# Replacements in a nanobody modelled against YbeY

The target was endoribonuclease YbeY from Thermoanaerobacteraceae.

Target sequence: MTVIVQNRQEKVKVENGWLSAVRRAAELTLDLLGPKREVEVGITLLDDDGIRELNRRYRGKDAPTNVLAFPMGEEDPPVLLLGDVVISLETARSEAEEEGKEIEEKLAHLTVHGVLHLLGYDHETDAEEALMREKEEAVLAMWRRERAG

Starting nanobody, numbered sequentially along its chain: QVQLVESGGGLVQAGGSLRLSCAASGRTSDLLLMGWFRQAPGKEREFVAAIMLVIGITYYADSVKGRFTISRDNAKNTVYLQMNSLKPEDTAVYYCAADDPDTPTGLRSSSFNYWGQGTQVTVSS

Predicted structure:
Amino acid sequence: MTVIVQNRQEKVKVENGWLSAVRRAAELTLDLLGPKREVEVGITLLDDDGIRELNRRYRGKDAPTNVLAFPMGEEDPPVLLLGDVVISLETARSEAEEEGKEIEEKLAHLTVHGVLHLLGYDHETDAEEALMREKEEAVLAMWRRERAG
Amino acid sequence: QVQLVESGGGLVQAGGSLRLSCAASGRTSDLLLMGWFRQAPGKEREFVAAIMLVIGITYYADSVKGRFTISRDNAKNTVYLQMNSLKPEDTAVYYCAADDPDTPTGLRSSSFNYWGQGTQVTVSS
Repeated sequence: MTVIVQNRQEKVKVENGWLSAVRRAAELTLDLLGPKREVEVGITLLDDDGIRELNRRYRGKDAPTNVLAFPMGEEDPPVLLLGDVVISLETARSEAEEEGKEIEEKLAHLTVHGVLHLLGYDHETDAEEALMREKEEAVLAMWRRERAG
Repeated sequence: QVQLVESGGGLVQAGGSLRLSCAASGRTSDLLLMGWFRQAPGKEREFVAAIMLVIGITYYADSVKGRFTISRDNAKNTVYLQMNSLKPEDTAVYYCAADDPDTPTGLRSSSFNYWGQGTQVTVSS
């Protein structure tokens, strides 16, 4: 697997460990729930202005959001490009503060959520939402355990 | 309501370089992706490279990684394909393509709404 993490914003200073927290969350999601083949995933950190414009163009909503996922995969290539997840650091920080969470855990959660969407999970129905939440918590439990040890 | 015009094609010797340009006009403010496909005689059109216009994330076919570079100039509504270390296998008509929110994202020709007329690239041995 290849996980590429990029910071493409200047509004929030990225601190030590934030990019590795994101990379590890994506890797754990792919290890536990991903296809048994070589895959590539991109994770990009944006500001609210950048993600608002993507949200407007992609979802028709002219507003910031915390995370967007862009599936890019082709059917059955040698290395499957799964797609890209984009996260607003401004929104993630604000939500982490409101929820009383560390920013690294919030970023990990949003990363897991975005990668699950690239893997085809959704939350259009109550059953889909319950399944997706179950998978998110399983990955986050492993992520938290690695950081404690 | 979007028009794409390619330029920069031509004849070049193997190992050489070319730079393609694609200028977009019309209702360009809603475009999400722009990119390049190519078609050699007797073959199907294949993906070459693409770029997300807002944030500059790039995508490349395996056959061109490390040799080709896609870039953008949003002020000019133009994308570029810098092609280095060209091989005879790169000989094809190169098409600029763009999508908007009316189609699902993807790097397949079916994911793109708008197409240019094509520009010929010929790489001689």

Every structure and effect described here was computed by a predictive model, not measured.

## Isoleucine 55 to phenylalanine

Changing the binder's isoleucine 55 to phenylalanine gave a large predicted loss. In CDR2, Ile55 had rested against the target's Leu46 and Leu54 while its backbone hydrogen-bonded to the target's Arg8. The mutant could not be placed reliably, perhaps because a rigid ring overfilled this hydrophobic site.

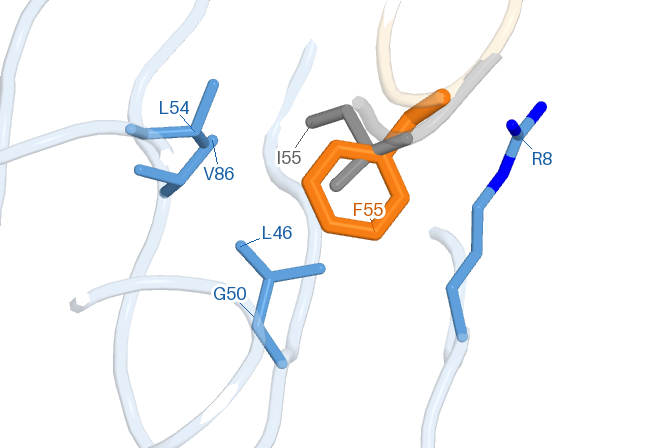
Isoleucine 55 to phenylalanine near the target's Arg8, Leu46 and Leu54, with the old side chain gray, the new one orange and target residues blue. The close-ups each come from a single predicted structure, whose polar contacts are dashed; some don't hold up in repeat predictions, and the text doesn't count them.

## Isoleucine 57 to leucine

Changing isoleucine 57 to leucine in CDR2 was expected to enhance affinity. Both side chains lay against Asp84 on a target strand, but the binder's Met52 gained contact with the target's Leu54. Moving the side chain's branch point may have let the loop settle more closely. This mutant became the parent sequence.

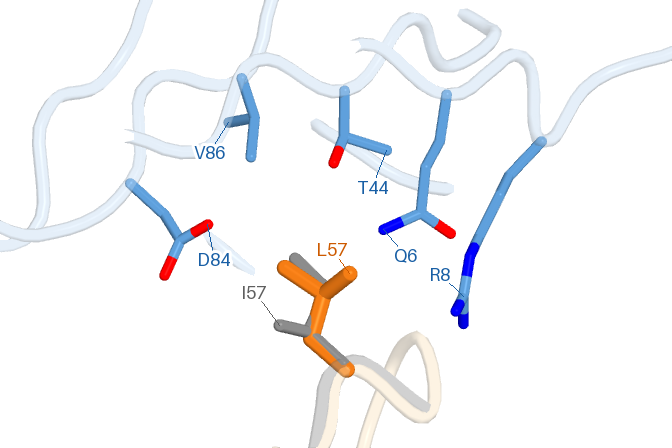
Isoleucine 57 to leucine near the target's Arg8, Thr44 and Asp84.

## Leucine 57 to tyrosine

With leucine 57 changed to tyrosine, predicted affinity decreased sharply. Leucine had fitted against the target's Asp84, whereas the mutant had no dependable binding orientation. The space beside the strand was probably too small for tyrosine, and leucine stayed.

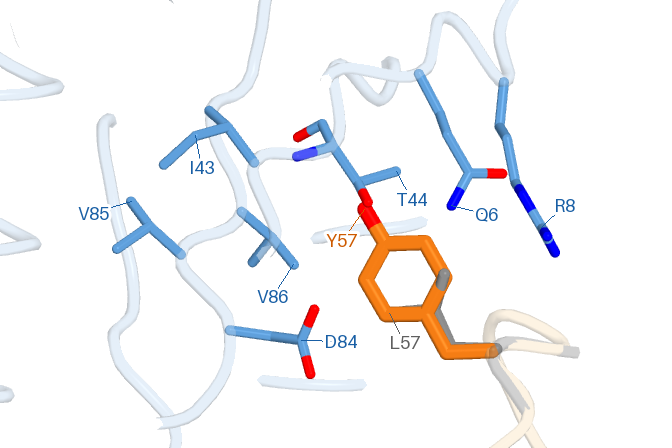
Leucine 57 to tyrosine, overlaid on the earlier pose near the target's Gln6, Arg8 and Asp84.

## Tyrosine 59 to threonine and arginine 108 to tyrosine

The mutant combining tyrosine 59 to threonine with arginine 108 to tyrosine scored far below the parent sequence. Tyr59 in CDR2 had contacted the target's Met72 and Leu81 and hydrogen-bonded to its Asp84, while Arg108 in CDR3 had lain along the target's Glu74 and Glu75. No convincing complex emerged. Threonine was probably too short to stand in for tyrosine, although the two effects were not separated.

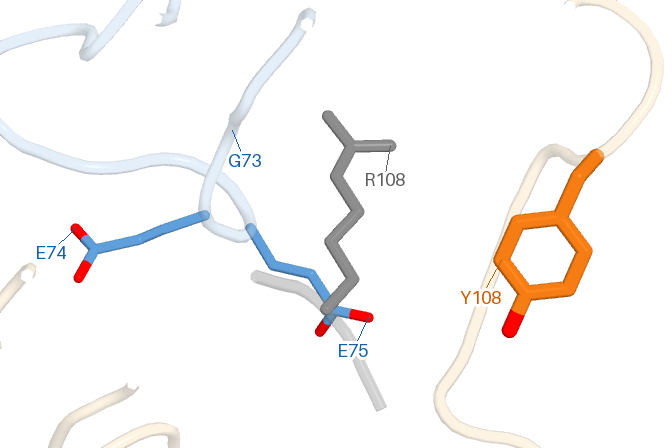
Arginine 108 to tyrosine, overlaid on the earlier pose near the target's Glu74 and Glu75.

## Aspartate 30 to arginine and glycine 56 to phenylalanine

Together, aspartate 30 to arginine and glycine 56 to phenylalanine were expected to hurt badly. Asp30 in CDR1 had formed a salt bridge with the target's Arg56, and the backbone of Gly56 in CDR2 had bonded to the target's Arg8. The mutant's placement was uncertain. Either repulsion between arginines or crowding at the former glycine could have been responsible.

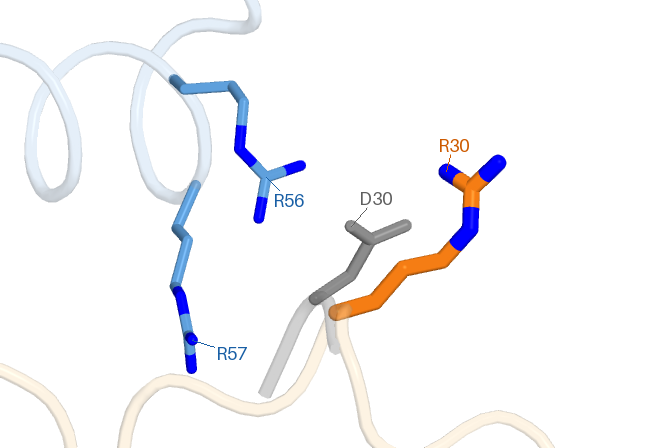
Aspartate 30 to arginine, overlaid on the earlier pose near the target's Arg56 and Arg57.

## Isoleucine 55 to glutamine

Replacing isoleucine 55 with glutamine was expected to reduce affinity greatly. The model no longer settled on a complex, and a polar amide would poorly suit the target's Leu46 and Leu54, which isoleucine had covered. Taken with phenylalanine, this suggested that both shape and hydrophobicity mattered here.

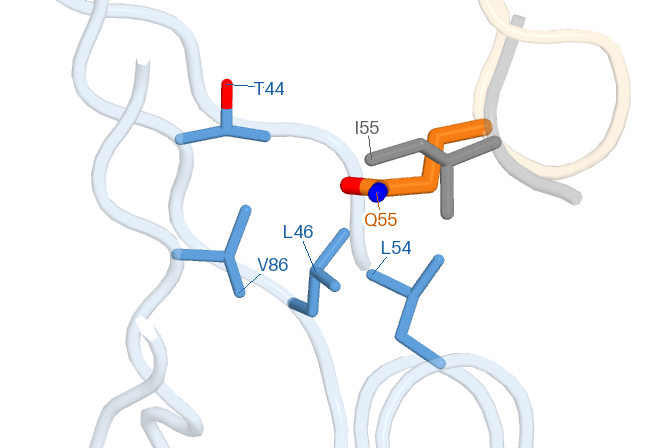
Isoleucine 55 to glutamine near the target's Leu46, Leu54 and Val86.

## Leucine 31 to isoleucine and leucine 107 to isoleucine

A large predicted loss followed leucine 31 to isoleucine paired with leucine 107 to isoleucine. Leu31 in CDR1 had made a backbone hydrogen bond to the target's Arg57. Leu107 in CDR3 had touched the target's Met72 and Glu74 and paired backbones with its Gly73. The mutant lacked a reliable pose, possibly because branching next to the main chain disturbed either bond.

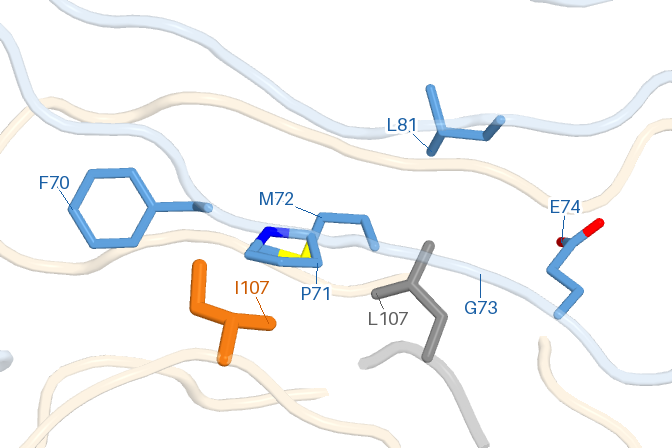
Leucine 107 to isoleucine, overlaid on the earlier pose near the target's Met72, Gly73 and Glu74.

## Leucine 31 to tyrosine and isoleucine 55 to glutamate

Predicted affinity fell steeply with leucine 31 to tyrosine and isoleucine 55 to glutamate. The original residues had made backbone bonds to the target's Arg57 and Arg8, respectively, but the mutant gave no trustworthy arrangement. Burying a charge among the target's leucines was a plausible cause, though Tyr31 may have contributed.

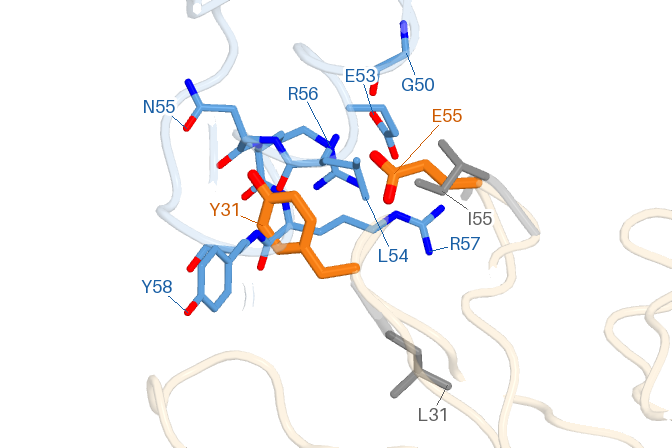
Leucine 31 to tyrosine and isoleucine 55 to glutamate, overlaid on the earlier pose near the target's Glu53, Leu54 and Arg57.

## Aspartate 99 to leucine and threonine 103 to glycine

Two CDR3 replacements, aspartate 99 to leucine and threonine 103 to glycine, gave a predicted gain. Neither position touched the target consistently before or after, but the binder's Pro101 now met Tyr58 on a target helix. The effect was probably indirect, through the shape of the loop. Both replacements entered the parent sequence.

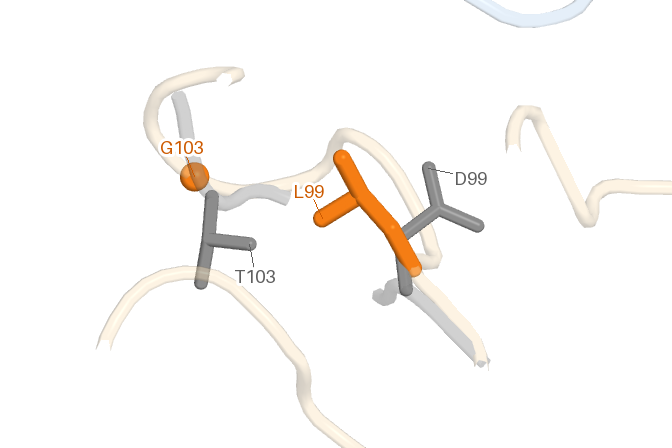
Aspartate 99 to leucine and threonine 103 to glycine, with no target residue close enough to draw.

## Leucine 107 to valine

The leucine 107 to valine mutant scored below the parent sequence. Valine still touched the target's Met72 and Glu74, but lost the bond that Leu107 had made to the Met72 backbone in the current parent. Like isoleucine, valine branches beside the main chain, which may have hindered pairing with this target loop.

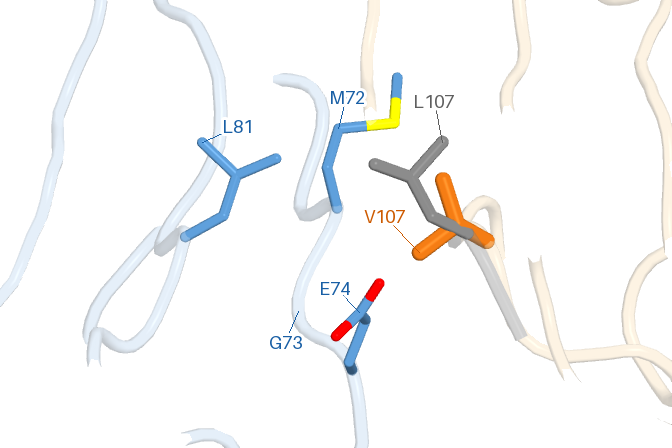
Leucine 107 to valine near the target's Met72, Gly73 and Glu74.

## Tyrosine 59 to phenylalanine

Changing tyrosine 59 to phenylalanine was expected to hurt substantially. The ring stayed against the target's Met72 and Asp84, but the hydrogen bond to Asp84 and the contact with Leu81 disappeared. The binder's Met52 also left the target's Leu54, and its Thr105 traded the target's Tyr58 for Met72. One hydroxyl thus appeared to help position the wider interface.

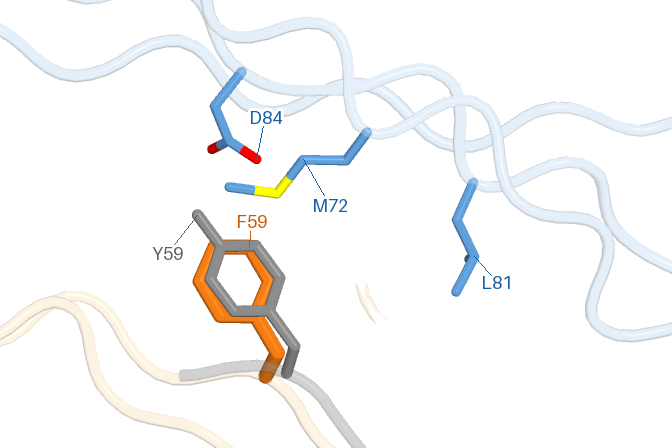
Tyrosine 59 to phenylalanine near the target's Met72, Leu81 and Asp84.

## Leucine 32 to methionine

In CDR1, leucine 32 to methionine brought a large predicted loss. Methionine kept leucine's contact with the target's Phe70 and also reached its Tyr58. However, the binder's Ser29 and Asp30 lost their hydrogen bond and salt bridge to the target's Arg56, and its Met52 lost the target's Leu54. The longer side chain may have displaced its neighbours.

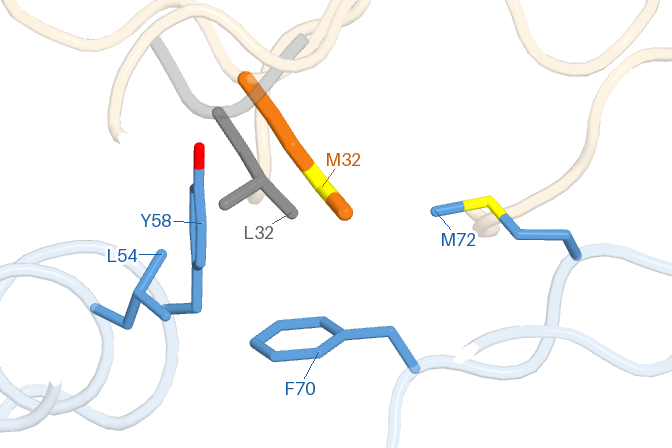
Leucine 32 to methionine near the target's Leu54, Tyr58 and Phe70.

## Leucine 32 to aspartate and glycine 56 to valine

Leucine 32 to aspartate, combined with glycine 56 to valine, was expected to reduce affinity severely. Leu32 had covered the target's Phe70 and Gly56 had bonded to its Arg8, but the mutant could not be positioned with confidence. A carboxylate would be a poor partner for an aromatic face, and valine might have strained CDR2.

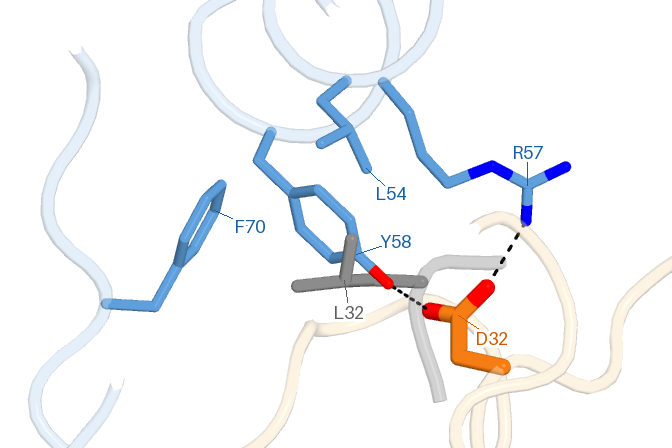
Leucine 32 to aspartate near the target's Leu54, Tyr58 and Phe70.

## Leucine 33 to isoleucine and tyrosine 59 to phenylalanine

With leucine 33 to isoleucine and tyrosine 59 to phenylalanine, the mutant scored far below the parent sequence. Leu33 in CDR1 and Tyr59 had both rested on the target's Met72, and no reliable complex remained. Since Phe59 alone had already given a large predicted loss, little could be learned about Ile33.

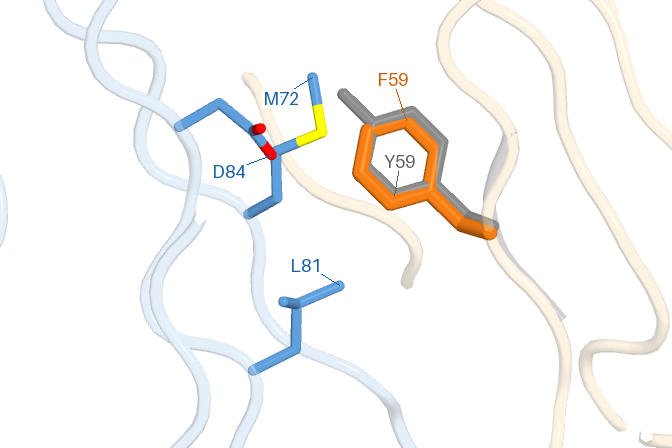
Tyrosine 59 to phenylalanine near the target's Met72, Leu81 and Asp84.

## Leucine 31 to phenylalanine and leucine 57 to glutamate

Predicted affinity decreased greatly for leucine 31 to phenylalanine with leucine 57 to glutamate. Phe31 retained the backbone bond to the target's Arg57. The binder's Glu57 gained a salt bridge with the target's Arg8, but put negative charge beside its Asp84, where leucine had been neutral. Repulsion may have outweighed the new bridge, although Phe31 was not tested alone.

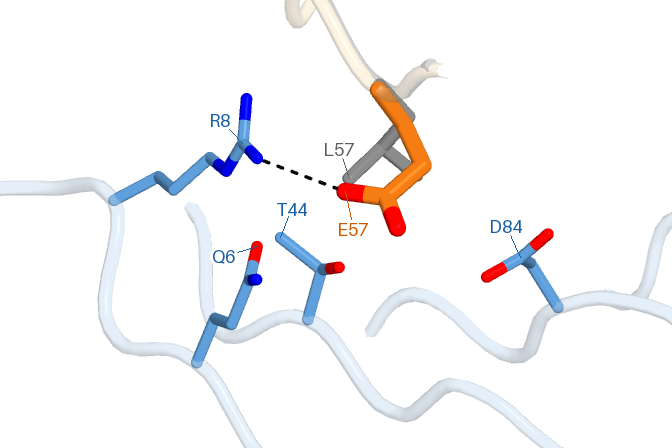
Leucine 57 to glutamate near the target's Arg8 and Asp84.

## Leucine 32 to aspartate and leucine 57 to tyrosine

Pairing leucine 32 to aspartate with leucine 57 to tyrosine produced a large predicted loss. The leucines had lain against the target's Phe70 and Asp84, respectively, and without them the binding orientation was unresolved. Tyr57 alone had behaved similarly, so the cost of Asp32 remained unknown.

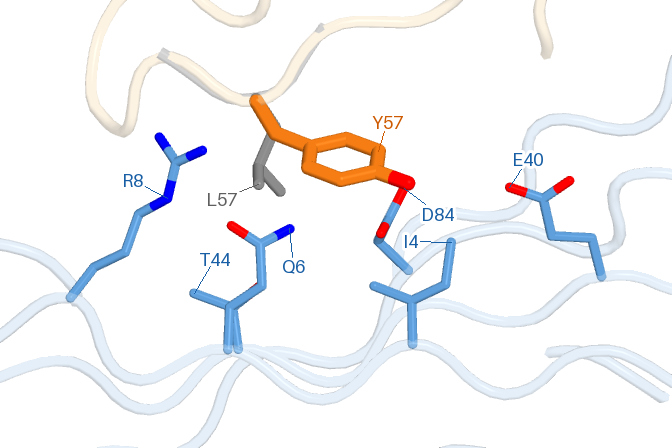
Leucine 57 to tyrosine, overlaid on the earlier pose near the target's Gln6, Arg8 and Asp84.

## Proline 104 to lysine and arginine 108 to tyrosine

Predicted affinity increased with proline 104 to lysine and arginine 108 to tyrosine, both in CDR3. Lys104 only grazed the target's Tyr58, where proline had made no lasting contact. Tyr108 lay against the target's Glu74, whereas arginine had most recently touched Glu75. These small shifts did not clearly explain the gain, but they made Thr59 the likelier cause of the earlier loss involving Tyr108. Both replacements joined the parent sequence.

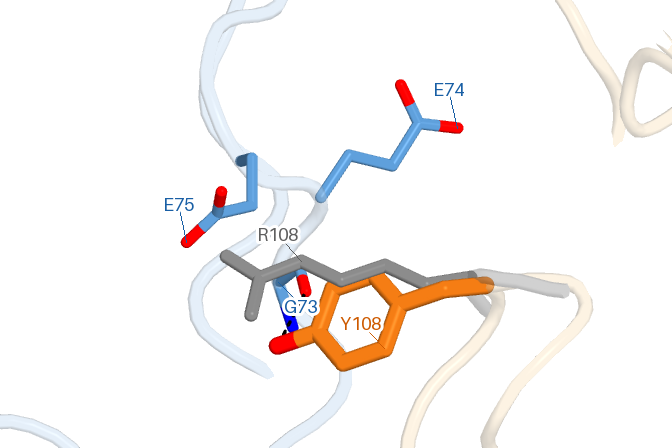
Arginine 108 to tyrosine near the target's Gly73, Glu74 and Glu75.

## Glycine 56 to valine and threonine 105 to arginine

Glycine 56 to valine with threonine 105 to arginine was expected to hurt considerably. Val56 kept the backbone bond to the target's Arg8. In CDR3, Thr105 had touched the target's Tyr58 and bonded to its Pro71 backbone, whereas Arg105 instead formed a salt bridge with its Glu124. The binder's Ile55 and Leu107 lost their backbone bonds to the target's Arg8 and Met72, respectively. Either larger side chain could have shifted the loops.

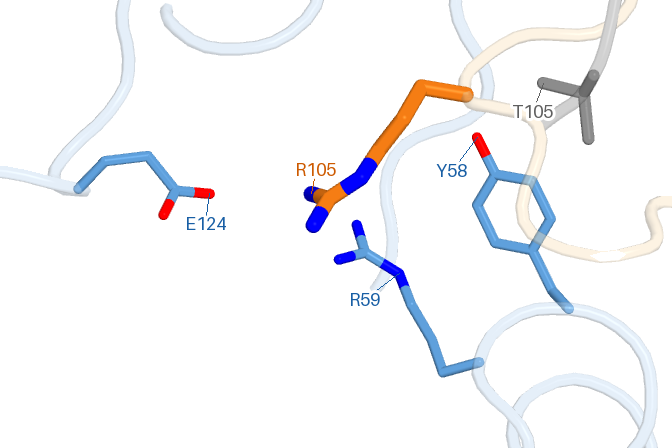
Threonine 105 to arginine near the target's Tyr58 and Glu124, with the old binder overlaid on the new pose.

## What the predictions favored

The best design carried Leu57, Leu99, Gly103, Lys104 and Tyr108. It scored far above the starting nanobody and had a confidently modelled interface.

Final sequence: QVQLVESGGGLVQAGGSLRLSCAASGRTSDLLLMGWFRQAPGKEREFVAAIMLVIGLTYYADSVKGRFTISRDNAKNTVYLQMNSLKPEDTAVYYCAALDPDGKTGLYSSSFNYWGQGTQVTVSS

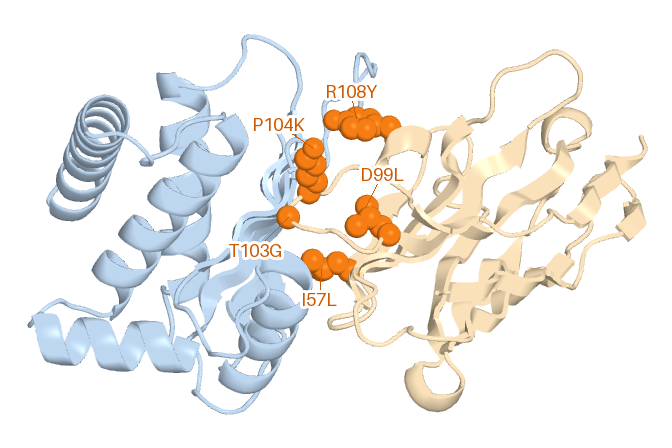
The final complex, with the target pale blue, the binder pale orange and side chains that differ from the start as orange spheres.

The predictions favored closely fitted aliphatic residues at the core of the binder's interface: Ile55 against the target's Leu46 and Leu54, Leu32 against its Phe70 and Leu57 beside its Asp84. The binder's Leu33, Met52 and Val54 completed this surface, and Tyr59 needed its hydroxyl, apparently to bond with the target's Asp84.

Around that core, the favored binder kept Asp30 opposite the target's Arg56, Gly56 beside its Arg8, Thr105 at its Pro71 backbone and Leu107 paired with its Met72 loop. Backbone bonds from binder residues 29 and 31 held the target's helical arginines. Useful changes came from a subtle reshaping at position 57 and from paired replacements in CDR3 at sites with little direct contact.

The predictions argued against aromatic rings at binder positions 55 and 57, polar groups at 55, a longer chain at 32 and branching next to the backbone at 107. Negative charge beside the target's Asp84 also looked unfavorable, and mutants that gained a new contact while losing established hydrogen bonds scored far below the parent sequence.